Q: The target is an AraC family transcriptional regulator: MRWNEPENEAPVRMERSNGYLICLQRRYLAEYPYWVNDRPMPAMPLNAGQFLFLDLNEEHASVTRGAVDCVSMYASHEALQQFHDEHDLGSVGPLRTASGVAFDDGVIRNLGECLVTAFERQEPATQLFADGIALALLTHISAAYAERPVVVHAIRGGLAQWQERRAKEMLLANLDGKIGLGELARACGLSRSHFAREFKATTGLPPLQWLQAQRIERAKNLLLKPSVPIELIAHQCGFTDQSHFTRSFSKVVGVTPGSWRRLRSL

The starting binder is a nanobody, numbered sequentially along its chain: EVQLVESGGGLVQAGGSLRLSCAASGSISRNGYSRWYRQAPGKQRELVASILYNGIKAYVDSVKGRFTISRDNAENTLYLQMNSLKPEDTAVYYCWDQPGFSSESSYWGQGTQVTVSS

Computed backbone of the complex, before any changes:
Amino acid sequence: MRWNEPENEAPVRMERSNGYLICLQRRYLAEYPYWVNDRPMPAMPLNAGQFLFLDLNEEHASVTRGAVDCVSMYASHEALQQFHDEHDLGSVGPLRTASGVAFDDGVIRNLGECLVTAFERQEPATQLFADGIALALLTHISAAYAERPVVVHAIRGGLAQWQERRAKEMLLANLDGKIGLGELARACGLSRSHFAREFKATTGLPPLQWLQAQRIERAKNLLLKPSVPIELIAHQCGFTDQSHFTRSFSKVVGVTPGSWRRLRSL
Amino acid sequence: EVQLVESGGGLVQAGGSLRLSCAASGSISRNGYSRWYRQAPGKQRELVASILYNGIKAYVDSVKGRFTISRDNAENTLYLQMNSLKPEDTAVYYCWDQPGFSSESSYWGQGTQVTVSS
Repeated sequence: MRWNEPENEAPVRMERSNGYLICLQRRYLAEYPYWVNDRPMPAMPLNAGQFLFLDLNEEHASVTRGAVDCVSMYASHEALQQFHDEHDLGSVGPLRTASGVAFDDGVIRNLGECLVTAFERQEPATQLFADGIALALLTHISAAYAERPVVVHAIRGGLAQWQERRAKEMLLANLDGKIGLGELARACGLSRSHFAREFKATTGLPPLQWLQAQRIERAKNLLLKPSVPIELIAHQCGFTDQSHFTRSFSKVVGVTPGSWRRLRSL
Repeated sequence: EVQLVESGGGLVQAGGSLRLSCAASGSISRNGYSRWYRQAPGKQRELVASILYNGIKAYVDSVKGRFTISRDNAENTLYLQMNSLKPEDTAVYYCWDQPGFSSESSYWGQGTQVTVSS
């Protein structure tokens, strides 16, 4: 553009805000004068696919040469904190930003191009898709750019491998189902409601339903041994009496334990 | 095609205020930049203020603290509130908009004259 040719334009100063700005370049950007807190910064060019990562609590000024070939992605501290709260990631710590540095990160580059493609192609589903990209961006920033990395396992859903193993061991050690969800959650370092959700995400079932399935499978295996009395099997699978065992087994399996044993002895 | 129409210019005494408006005939971008430029007699056009889709604002030092850029996305209107006007603010003021993420899709208004008398 002709009006954007002068190299001696006055600097434009950004208002501060409590958040971060990613300016992902879609085209080569020649070096330009810029300042942080009124201090001149080393000028450096940016290649297509590189980005600036700015902490907007600092005051940024630059000489801008007209139209902008970048994707600007803003994350307020409030949005980051809300994201951390919703996923039990703790308090938002400082992010590893740097002024005067050209960042290169394939995840950020690809997410930015997905946004461009979505907004250029379709409007009806575009906002929902953009929200998904924003979630992916917040996830990646929290994992890759925090000074203290967050535990990414909670972001993907489900229990960590050690949590899953511990929870299953505790449940199987207490087949009667009397172990409390609070005790399980505490052993995994989670709240009660968070533990229940993550256990279901990992195993496909809530904790007590998962245990019930394990009790029935254990019962099937014990029933294959014809010398083991059904009453003993009921107790070994955590049932209070044979009547309760027979009802529960029949509801899940479709036949009584005795009938099931006879069918399997053929 | 989107057209931008500025209004609110005029003659005002130094220390006075004016509010410029820029109405778009189509939707202004929710994902791009909007800007005010000005061109004084015998000078090149200069950037005065810019607003990003998320509300982040930027100003040249000569107007910072006196001018406020804002945007009403529901009304497709860009504003420039100009307070404490000085004779050196005398210029034709242009609104500019870039929808989306490509410099290839930008457009200008025709301008509105602001004259500040001493």

A: Every structure and every effect on binding here is a computational prediction, not a measurement.

Q: What does N31F/S106I do to the binder?

A: It is predicted to bind more tightly and becomes the baseline. In CDR1, F31 gives up the contact N31 had with target F119. In CDR3, I106 reaches target A67, where serine had no steady partner. Binder Y37, L52 and S103 also lose contacts. The new hydrophobic contact may drive the gain, but the swaps come together, so neither can claim it.

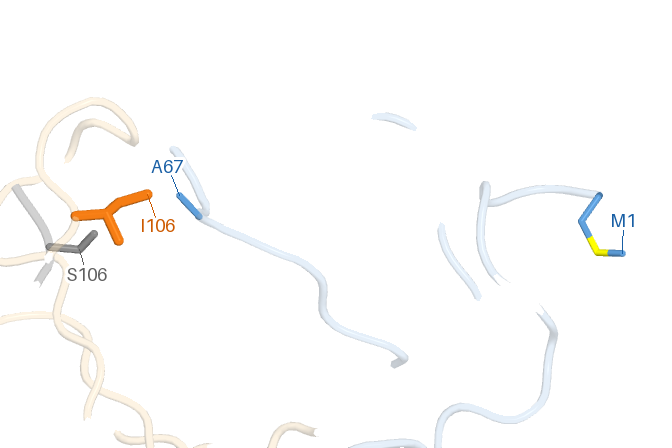
S106I near target M1 and A67, with the old side chain gray, the new one orange and target residues blue. Throughout, dashed lines are the polar contacts of just the one model drawn; only those that persist from model to model count as bonds in the text.

Q: And E104D, in CDR3?

A: Computed binding is essentially unchanged, so E104 stays. The shorter acid still forms the salt bridge with target R27.

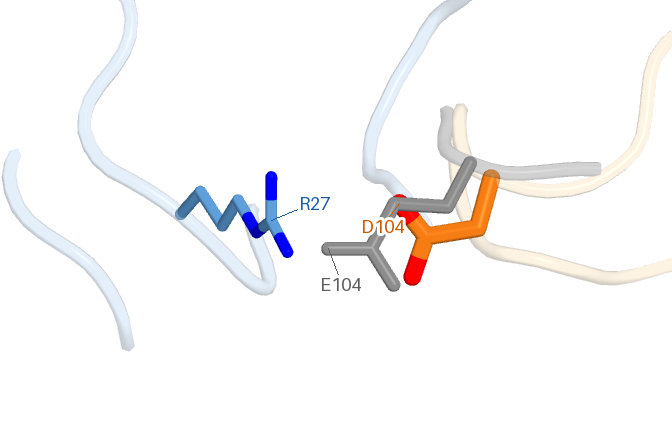
E104D beside target R27.

Q: What about R35N/A58Y?

A: This variant scores far below the baseline and has no reliable pose. In CDR1, R35 donated a hydrogen bond to the target's G66 backbone, while A58 in CDR2 rested against target M14. Asparagine may be too short, tyrosine too bulky, or both.

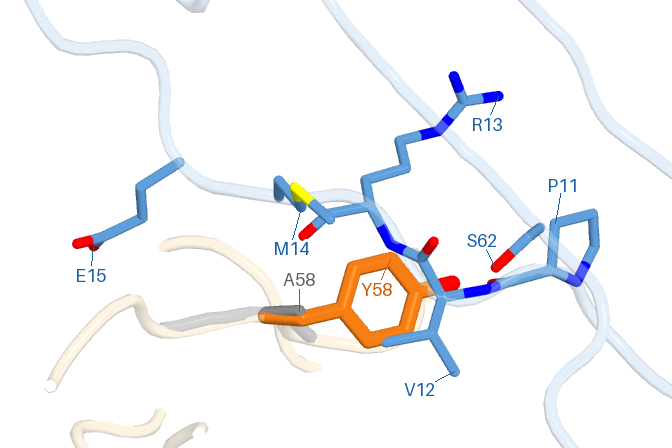
A58Y overlaid on the baseline's pose, near target V12, R13 and M14.

Q: How does I106Y fare?

A: Computed binding goes up, making this the baseline. Tyrosine keeps the contact with target A67 and extends to target R2. Nearby, binder S103 regains A67 and forms a backbone hydrogen bond with target V68. The broad ring seems to help seat CDR3.

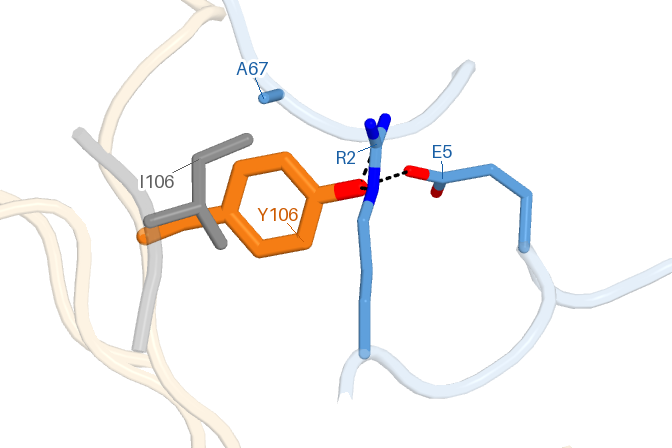
I106Y with target R2, E5 and A67.

Q: What happens with R35W/Q98Y?

A: It is predicted to bind far more weakly, with no trustworthy placement on the target. R35 and Q98, the latter in CDR3, hydrogen-bonded to the backbone of target G66 and V68 respectively. Rigid rings probably cannot reproduce what these flexible polar side chains do, though the blame cannot be divided.

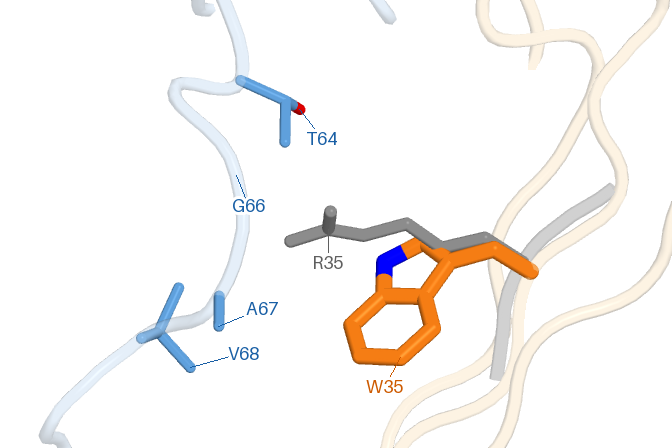
R35W overlaid on the baseline's pose, near target T64, G66, A67 and V68.

Q: And L52I/F101E?

A: Computed binding goes down. In CDR2, L52 only grazed target L21 and S72, and isoleucine settles against L21. In CDR3, F101 lay against target V71, V116 and F119, with a backbone hydrogen bond to target R26; glutamate keeps only V71. Binder S103 also loses its hydrogen bonds to target V68 and D69 and its contact with A67. A charge on that hydrophobic patch is the likelier cause, though it is not isolated.

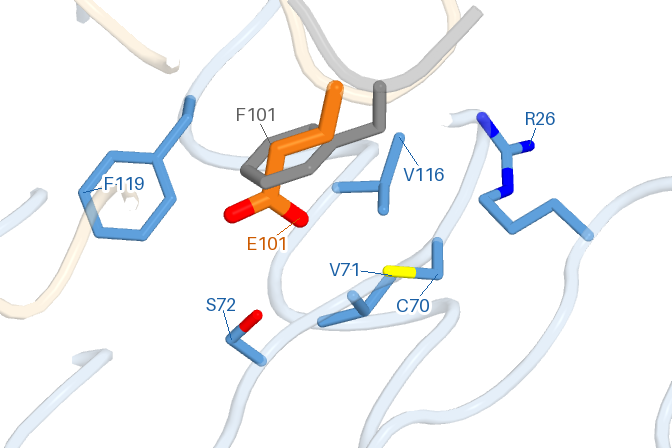
F101E among target R26, V71, V116 and F119.

Q: What does E104D do with Y106 present?

A: It again scores level with the baseline and is not kept. Either acid pairs with target R27, so length appears to matter little.

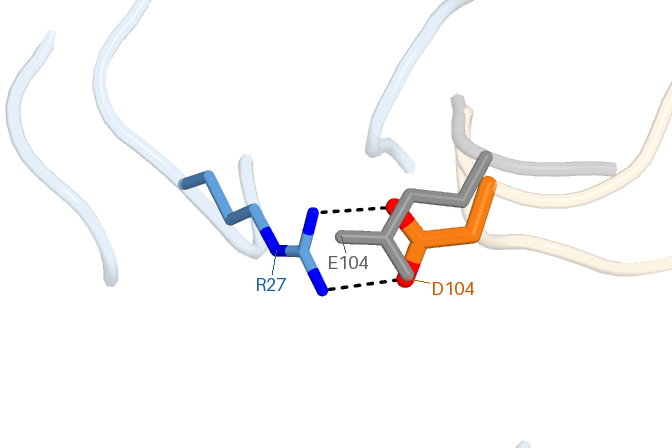
E104D next to target R27.

Q: What about A58K?

A: This variant is predicted to bind far more weakly, and no dependable pose emerges. Alanine's methyl group nestled against target V12 and M14. A long, charged lysine probably finds neither room nor a partner between those nonpolar side chains.

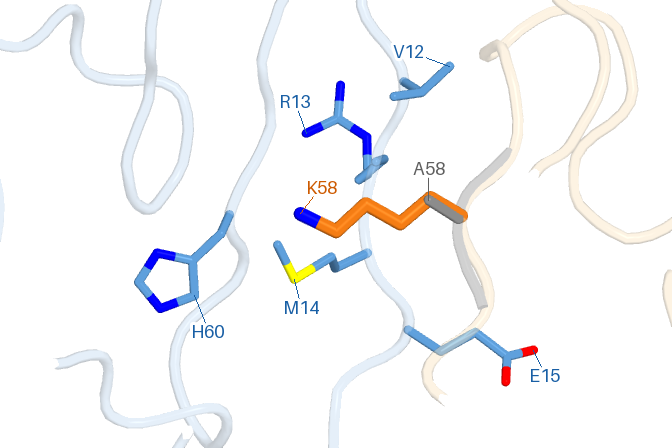
A58K overlaid on the baseline's pose, near target V12, R13 and M14.

Q: And E104D/Y106S?

A: Computed binding drops sharply, and the pose becomes uncertain. E104D alone makes no difference, which points to Y106S and the removal of the ring touching target R2 and A67. Yet the starting design docks with serine there, so these contacts do not fully explain the size of the drop.

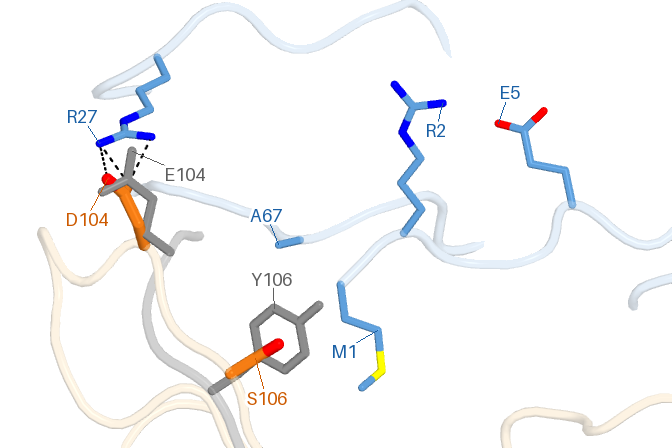
Y106S and E104D with target R2, R27 and A67.

Q: How does I56E/W96R come out?

A: It scores far below the baseline, without a credible pose. I56 in CDR2 sat among target M14, L56 and Y74, and W96 in CDR3 covered target A67. Both swaps put charges on largely nonpolar surfaces, where shedding water is costly. Either could be responsible.

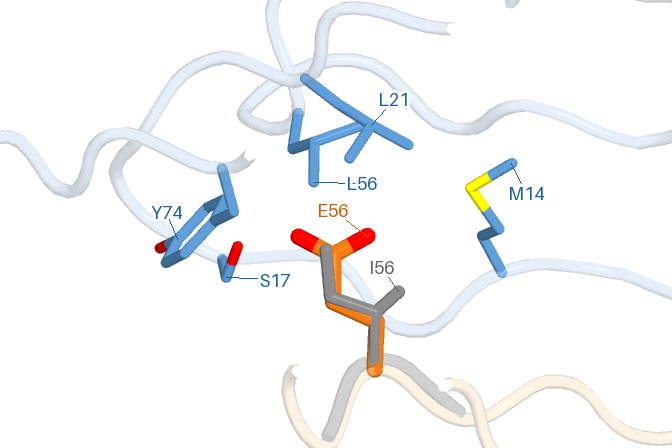
I56E overlaid on the baseline's pose, near target M14, L21, L56 and Y74.

Q: What about L52N/Y53R, both in CDR2?

A: The pair is predicted to bind more tightly and becomes the baseline. N52 only brushes target L21 and S72, as leucine did. R53 just reaches S72, whereas Y53 had no steady contact in the preceding baseline. Binder N54 now leans against S72, and Y106 loses target R2. Polar side chains may suit these lightly engaged positions, but the contacts do not clearly explain the gain.

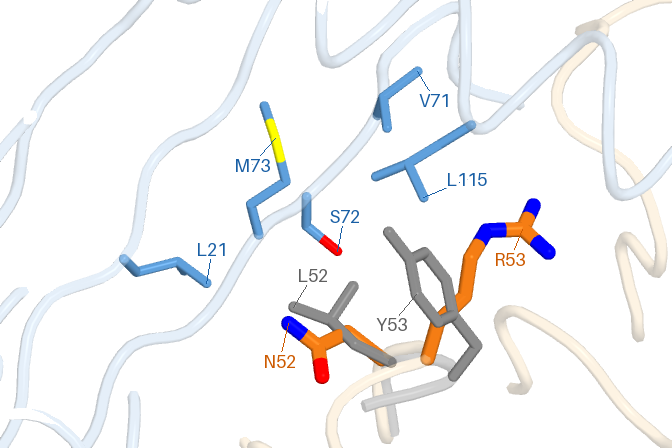
L52N and Y53R near target L21, V71, S72 and M73.

Q: And A58I?

A: Computed binding goes down, so alanine stays. Isoleucine keeps target V12 and M14 and adds R13, but extra contact need not mean a better fit. Its branched bulk may crowd the neighbouring backbone hydrogen bonds, from binder K57 and Y59 to target E15 and R13. A tight space would also fit the lysine and tyrosine results.

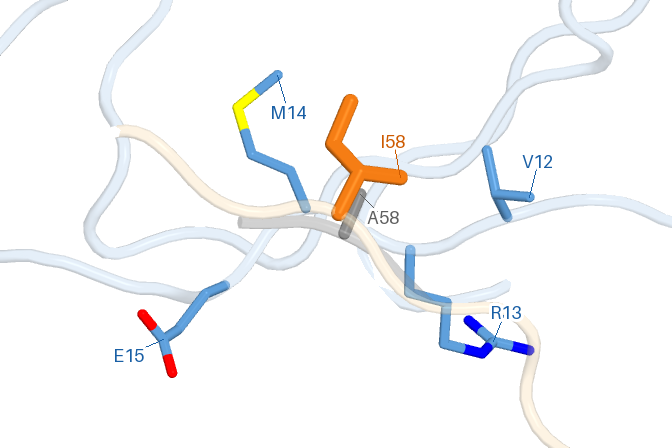
A58I against target V12, R13, M14 and E15.

Q: What does Y59R do, in CDR2?

A: It scores about even with the baseline, and Y59 stays. The backbone hydrogen bond with target R13 survives, while the side chain moves from target E15 to R13, bringing like charges together. Binder A58 loses target V12, and binder K64 loses its salt bridge with target E59. The preserved backbone pairing may be what counts most.

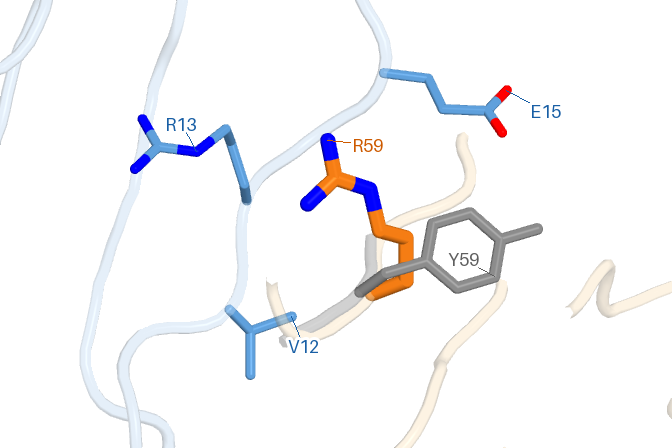
Y59R with target V12, R13 and E15.

Q: And Y33F/N54H?

A: Computed binding holds steady, and neither swap is kept. In CDR1, phenylalanine meets target V68 as tyrosine did, suggesting the hydroxyl is dispensable. In CDR2, H54 keeps asparagine's hydrogen bond to target S72 and its contacts with S72 and Y74. It also bonds to the S72 backbone and touches target M73, while binder A58 loses target V12.

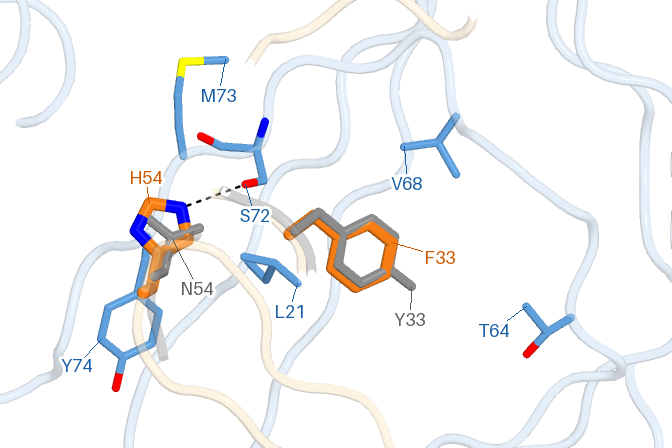
N54H and Y33F with target V68, S72, M73 and Y74.

Q: What about Y59E/S102L?

A: This variant scores far below the baseline, and the binder shifts on the target. Binder E59 keeps the backbone bond with target R13 but loses target E15, whose charge might repel it. In CDR3, S102 skimmed target V68 and D69, whereas leucine presses against target R26. Binder S103 loses side-on contact with V68, and Y106 picks up target E5. Repulsion or a displaced CDR3 could each explain the drop.

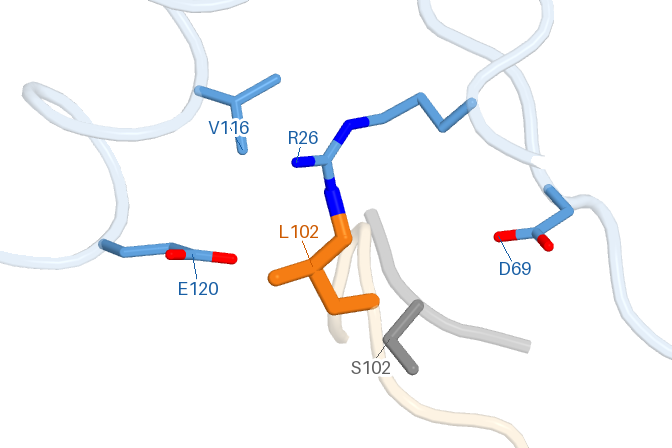
S102L near target R26, D69, V116 and E120.

Q: Which design comes out best overall?

A: The one carrying N31F/L52N/Y53R/S106Y, which has a confidently modelled interface and is predicted to bind far more tightly than the start: EVQLVESGGGLVQAGGSLRLSCAASGSISRFGYSRWYRQAPGKQRELVASINRNGIKAYVDSVKGRFTISRDNAENTLYLQMNSLKPEDTAVYYCWDQPGFSSESYYWGQGTQVTVSS

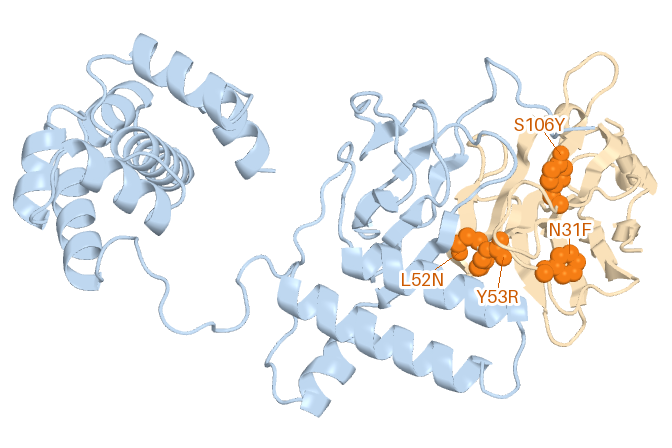
The whole final complex, with the target pale blue, the binder pale orange and side chains that differ from the start as orange spheres.

Q: What does this target want from a binder?

A: The predictions favor backbone pairing from binder K57 and Y59 to target E15 and R13, with a small alanine at 58 between them. They favor hydrophobic side chains on the target's nonpolar patches: I56 at L56 and Y74, F101 at V71, V116 and F119, an aromatic 33 at V68, and W96 and Y106 at A67.

Around target G66 to D69, they favor keeping the hydrogen bonds from binder R35, Q98 and S103. Binder 54 suits a polar partner for target S72, 52 and 53 accept polar side chains, and 104 takes either acid. The binder's framework takes part too, with Y37 and W108 against target W3, L47 against V12 and T64, and D61 paired with R13.

The clearest things to avoid are bulk or charge at 58 and a return to serine at 106. On evidence from paired swaps only, the predictions also disfavor charges at 56, 96 or 101, replacing R35 or Q98, and combining an acid at 59 with leucine at 102.